The target is a bacterial flavin reductase: MLNQARASAEQLSPHDQAEFRRALGHYPTGVCIVTAQHDNKPIGMTIGSFTSVSLDPPLVGFLPAHSSQTWPLIAKAGAFCVNILADDQSDLPGRFAKRDADRFQDIAHSRSSLDLPVFDGVVAWIDCTLHSAHEAGDHLFVMGNVLTLSVVRDRPPLLFCRGAFGGFVAGT

The starting design is a 75-residue minibinder: SSMSLQELFDKINELLAELAQMPKSPKVRRLIRQLIKVLRRVLIMIDEGDDDEDILDELIEEYEEIQAAVDEMNQ

All structures here, and every gain, loss or tie, are computational estimates rather than measurements.

On binder helix 1, N13 hydrogen-bonds to target T129, L16 lies against target L114 and L147, and A20 against target S113 and L114. The binder's loop residue K24 also touches S113. On helix 2, R29 forms a salt bridge with target D115, while I32, I36, L39 and L43 meet target L114, A79, T129 and L130, respectively. Binder R40 rests on the target helix at K76 and A77, hydrogen-bonding to the K76 backbone.

## Variant 1: N13T/I32Y

The predicted affinity of N13T/I32Y falls far below that of the starting design. No reliable pose emerges. Threonine may be too short to reach target T129, or tyrosine too bulky beside target L114.

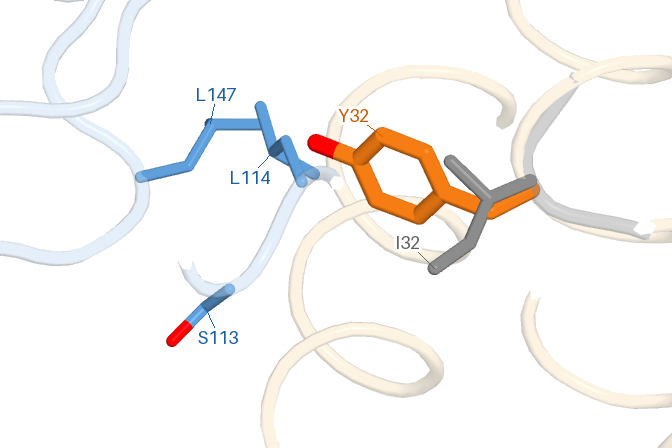
I32Y, overlaid on the earlier pose near target S113, L114 and L147, with the old side chain gray, the new one orange and target residues blue. Throughout, dashed lines are the polar contacts of just the one model drawn; the text follows the consensus of the predictions, so the two can differ.

## Variant 2: A20I/R29A

For A20I/R29A, computed binding is down. Binder I20 adds contacts with target L147 and T148, but A29 gives up the salt bridge to target D115, and binder K24 leaves S113. Losing the charge pair plausibly contributes.

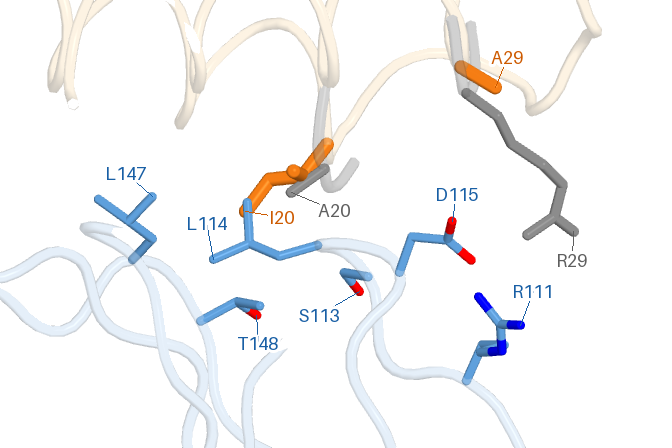
A20I/R29A beside target S113, L114, D115, L147 and T148.

## Variant 3: A20E/R40N

A20E/R40N brings a large predicted affinity loss. Its placement is uncertain. Glutamate would put a charge against the target's nonpolar L114, and asparagine offers the target helix less surface than arginine.

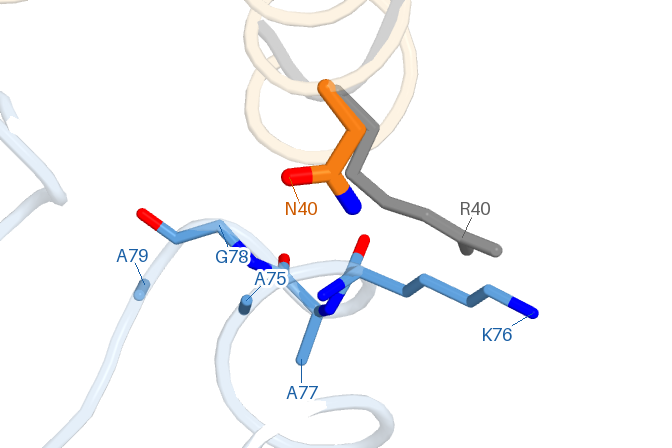
R40N, overlaid on the earlier pose near target K76 and A77.

## Variant 4: R40Y/L43F

Against the starting design, R40Y/L43F wins on predicted affinity. Binder Y40 trades arginine's backbone hydrogen bond and A77 contact for packing across target A75, K76 and G78. F43 extends leucine's contact with target L130 to H131 and S132. Binder K24 also gains a hydrogen bond to the S113 backbone, and I36 reaches target G78. Broad rings seem to suit this patch, and both swaps carry forward.

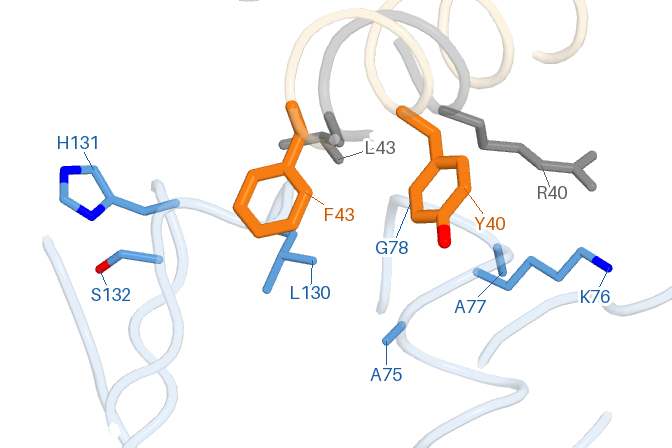
R40Y/L43F with target A75 to G78 and L130 to S132.

## Variant 5: A20V/Y40N

The modelled affinity of A20V/Y40N trails that of the best design so far. Binder V20 adds target T148. Asparagine at 40 restores the hydrogen bond to the target K76 backbone but loses A75, and the new contacts of binder K24 and I36 disappear. Ring packing may be worth more here than that bond.

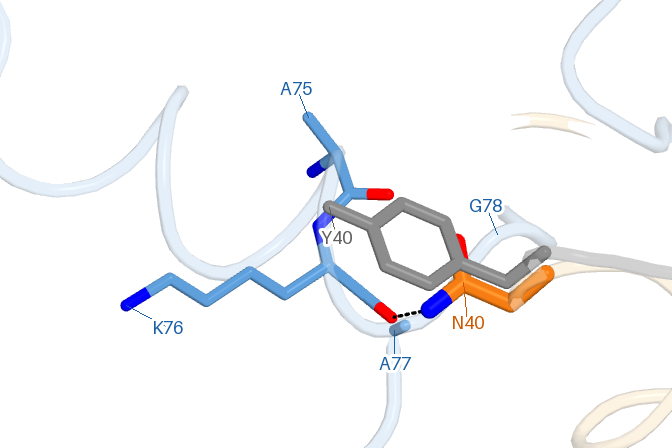
Y40N beside target A75, K76 and G78.

## Variant 6: A20F/Y40T

The prediction for A20F/Y40T has binding sharply down. The binder finds no convincing position. Phenylalanine may crowd target S113 and L114, while threonine probably cannot span the surface tyrosine covers.

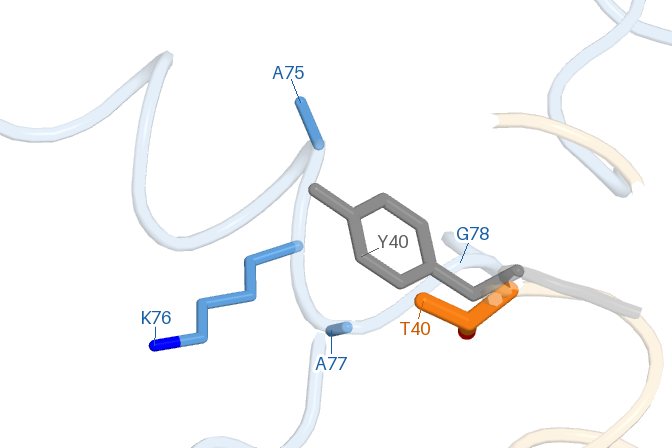
Y40T, overlaid on the earlier pose near target A75, K76 and G78.

## Variant 7: I36V/F43L

I36V/F43L gives a predicted affinity loss. Binder V36 keeps target G78 and A79, but L43 retreats to target L130 alone, and binder Y40 loses G78. The reduced coverage of target H131 and S132 is a likely cost.

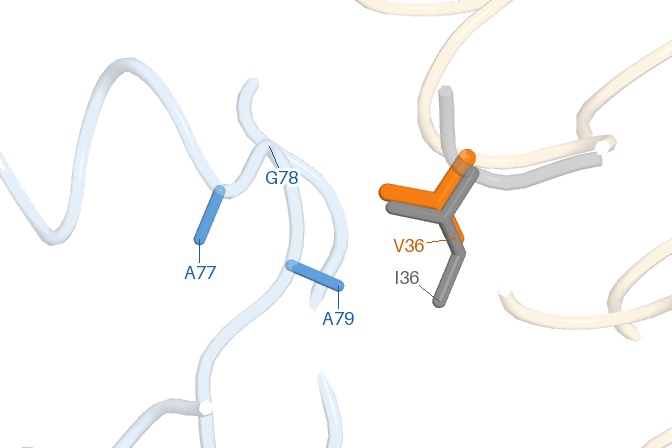
I36V beside target G78 and A79.

## Variant 8: A20W/R33Q

Against the best design so far, A20W/R33Q loses heavily on predicted affinity. The pose is unreliable. Binder R33 only grazes target N40 beforehand, so suspicion falls mainly on tryptophan overfilling alanine's place beside target S113 and L114.

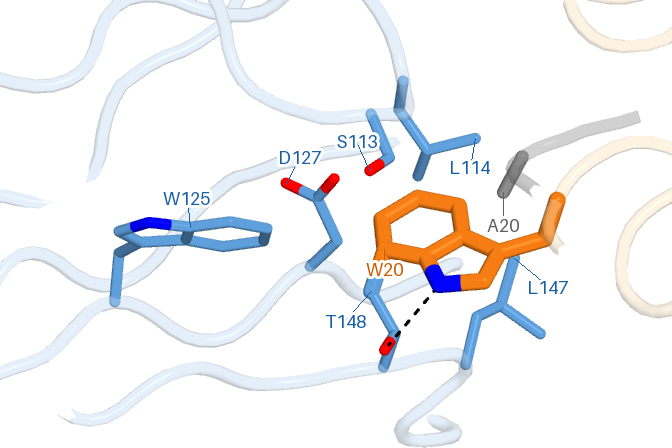
A20W among target S113, L114, W125, L147 and T148.

## Variant 9: F9Y/I36R

The computed affinity of F9Y/I36R roughly equals that of the best design so far. Where binder F9 makes only glancing contact, Y9 hydrogen-bonds to target N145 and the L130 backbone. R36 keeps target G78 and A79 and bonds to the backbones of target Q37 and A77, while binder Y40 loses G78. The new bonds may merely repay the cost of shedding water. Neither swap is kept.

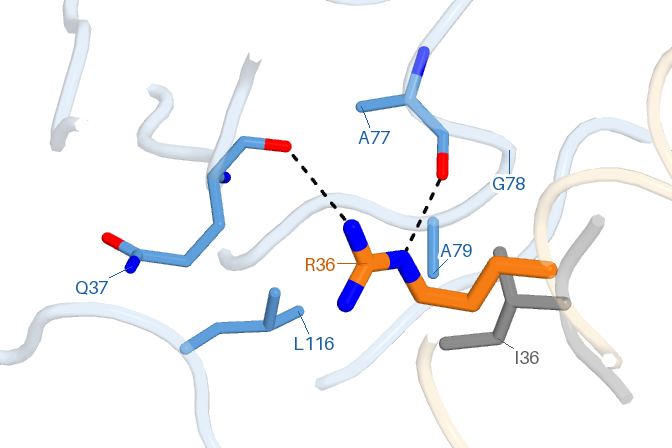
I36R with target Q37, A77, G78 and A79.

## Variant 10: I36S/Y40F

For I36S/Y40F, expected binding is down. Binder S36 retains target G78 but loses A79, F40 exchanges G78 for target L130, and binder L16 leaves target L147. Serine's added polarity or the loss of tyrosine's hydroxyl could be responsible.

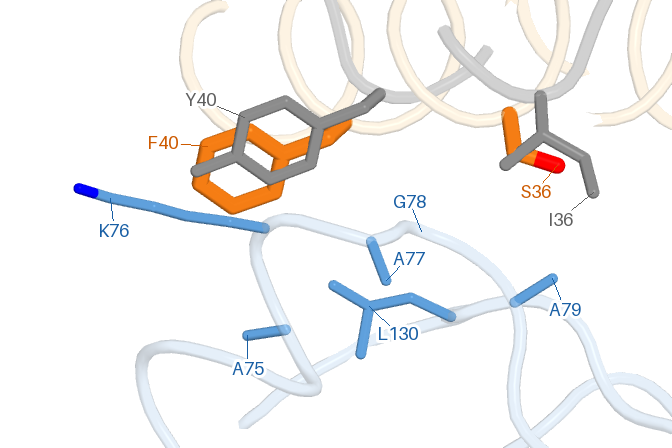
I36S/Y40F with target A75 to A79 and L130.

## Variant 11: A20K/F43M

A20K/F43M produces a steep predicted affinity loss. No dependable pose is found. Lysine would bring length and charge up against target L114, and flexible methionine lacks the flat face that covers target L130 to S132.

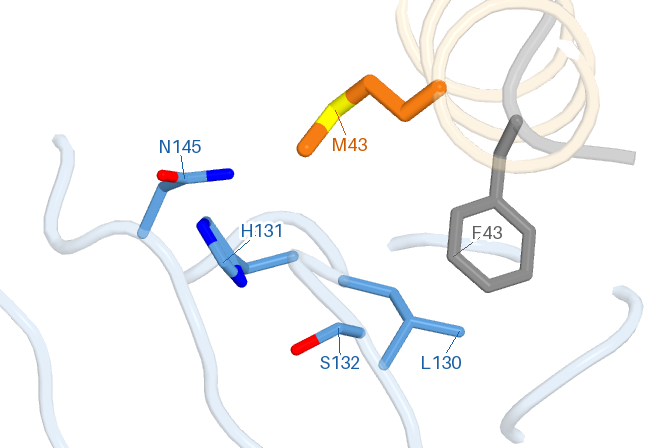
F43M near target L130, H131 and S132.

## Variant 12: A20S/F43T

Against the best design so far, A20S/F43T loses by a wide margin on modelled affinity. Binder S20 holds target S113 but not L114, and T43 touches only target L130. Both positions become more polar and cover less, which probably explains the drop.

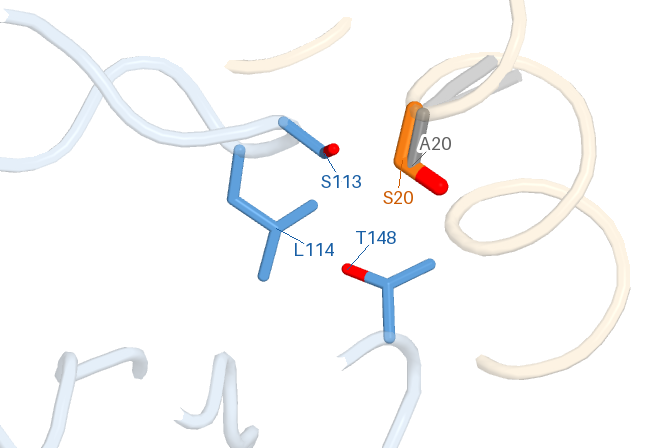
A20S beside target S113, L114 and T148.

## Variant 13: A20V/F43Y

The predicted affinity of A20V/F43Y about matches that of the best design so far. Binder V20 adds target T148, Y43 keeps target L130 and H131 but loses S132, and binder R29 stops packing against D115. Valine and a different ring appear tolerable together, which points toward Y40N as the cost in variant 5. Neither swap carries forward.

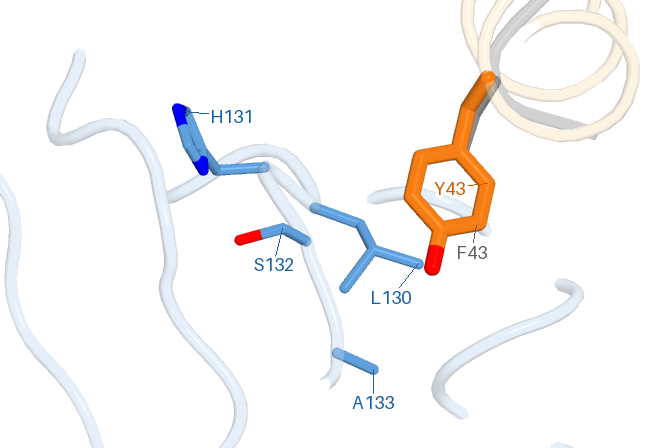
F43Y beside target L130 to A133.

## Variant 14: A20S/I36V

For A20S/I36V, computed binding is down. Binder S20 and V36 keep their predecessors' partners, though binder Y40 loses target G78. The contacts explain little; a hydroxyl beside target L114 may be unfavorable.

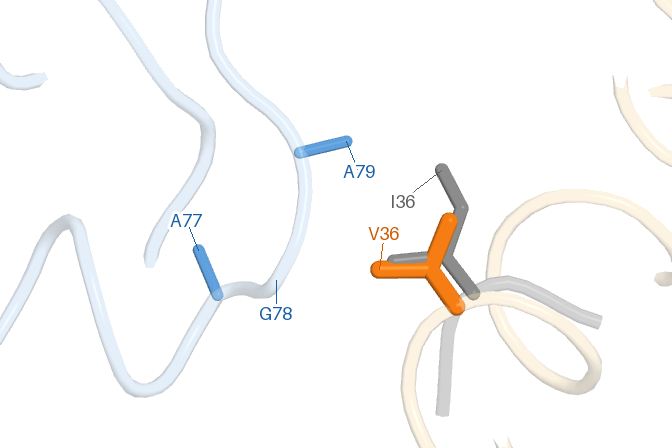
I36V near target A77, G78 and A79.

## Variant 15: A17I/I36A

A17I/I36A yields a predicted affinity gain. Binder A17 scarcely reaches target L147, whereas I17 packs against it. A36 keeps target G78 and gives up A79, binder Y40 shifts from G78 to target L130, and binder L16 gains target L114. Better nonpolar packing along helix 1 is a plausible reason, though the shares of the two swaps are unknown. Both carry forward.

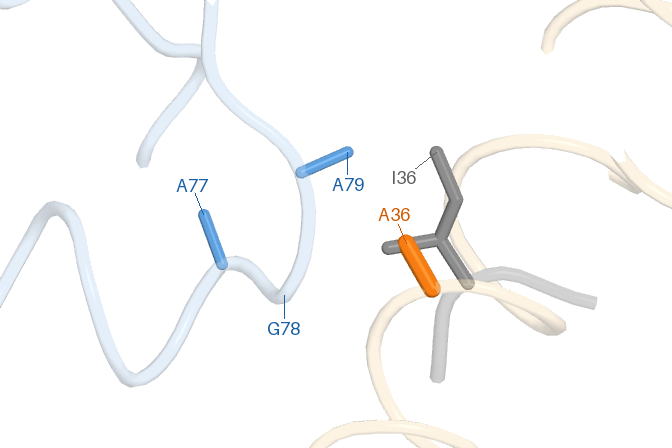
I36A beside target A77, G78 and A79.

## Variant 16: L39A/D47Q

Against the best design so far, L39A/D47Q wins on predicted affinity. Binder A39 gives up leucine's contact with target T129 and only brushes G78. Q47 hydrogen-bonds to the backbone of target A133, which aspartate hardly reaches. The longer, neutral amide may suit this strand, and the smaller residue at 39 may ease the fit. Both swaps are kept.

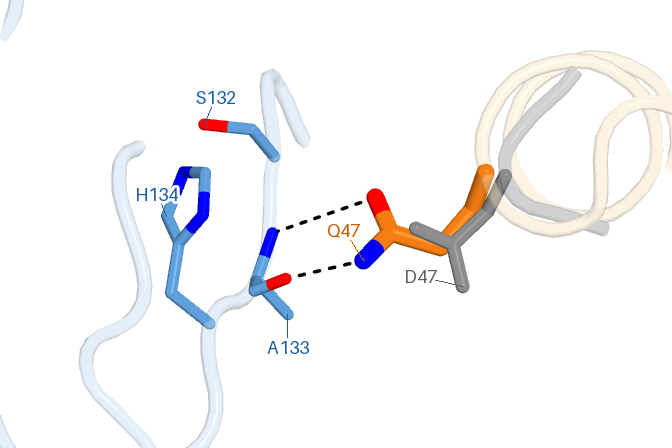
D47Q with target S132, A133 and H134.

## Variant 17: A20I/Q21M

The modelled affinity of A20I/Q21M trails that of the best design so far. Binder I20 again adds target L147 and T148, while M21 loses glutamine's faint touch on T148. Binder N13 leaves L147, L16 leaves L114, and K24 loses its bond to the S113 backbone. Isoleucine may be wedging helix 1 away.

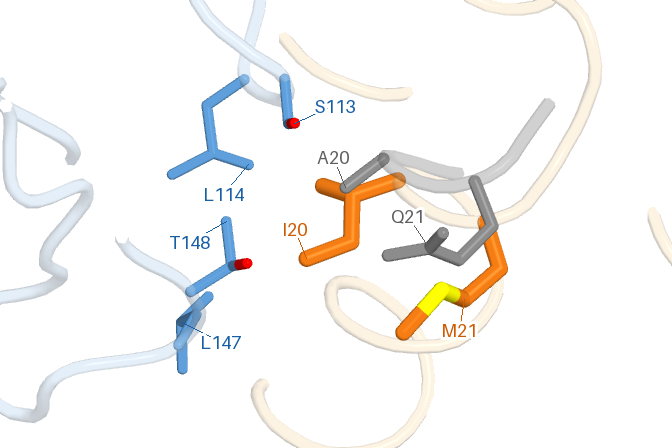
A20I/Q21M beside target S113, L114, L147 and T148.

## The final design

The best overall is variant 16, which carries A17I/I36A/L39A/R40Y/L43F/D47Q. It has a confidently modelled interface and is predicted to bind far better than the start.

Its sequence is: SSMSLQELFDKINELLIELAQMPKSPKVRRLIRQLAKVAYRVFIMIQEGDDDEDILDELIEEYEEIQAAVDEMNQ

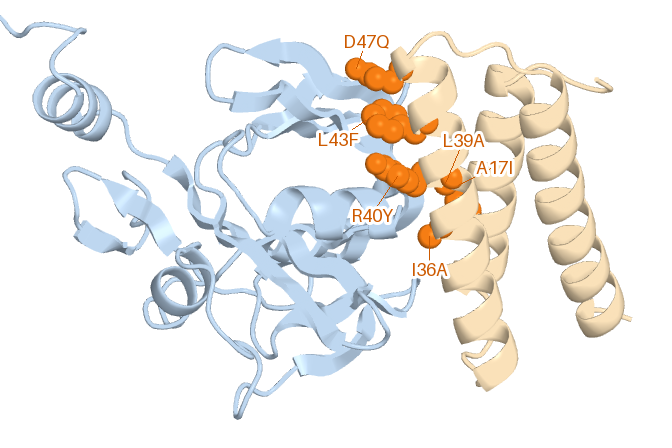
The final complex, with the target pale blue, the binder pale orange and side chains that differ from the start as orange spheres.

## What this target wants

Every swap comes paired, so preferences at single positions are inferences. The predictions favor nonpolar packing on target L114 and L147, supplied by binder L16, I17 and I32, with a small A20 beside them. Valine at 20 can be tolerated, but every variant with a larger, charged or polar residue there fares worse.

On helix 2, they favor aromatic rings: Y40 against target A75, K76 and L130, and F43 across target L130 to S132. Variants that give up either ring all lose predicted affinity. Alanines at 36 and 39 suit the final combination, although valine and serine at 36 appear only in losing variants, so smallness alone is no guarantee.

Polar contacts complete the modelled interface. Binder N13 bonds to target T129, and K24 and Q47 to the backbones of target S113 and A133. Binder R29 and R33 both form salt bridges with target D115, though R33 also lies near the like-charged target R111. The predictions favor preserving these contacts and avoiding bulk or hydrogen bonds added at the expense of existing packing.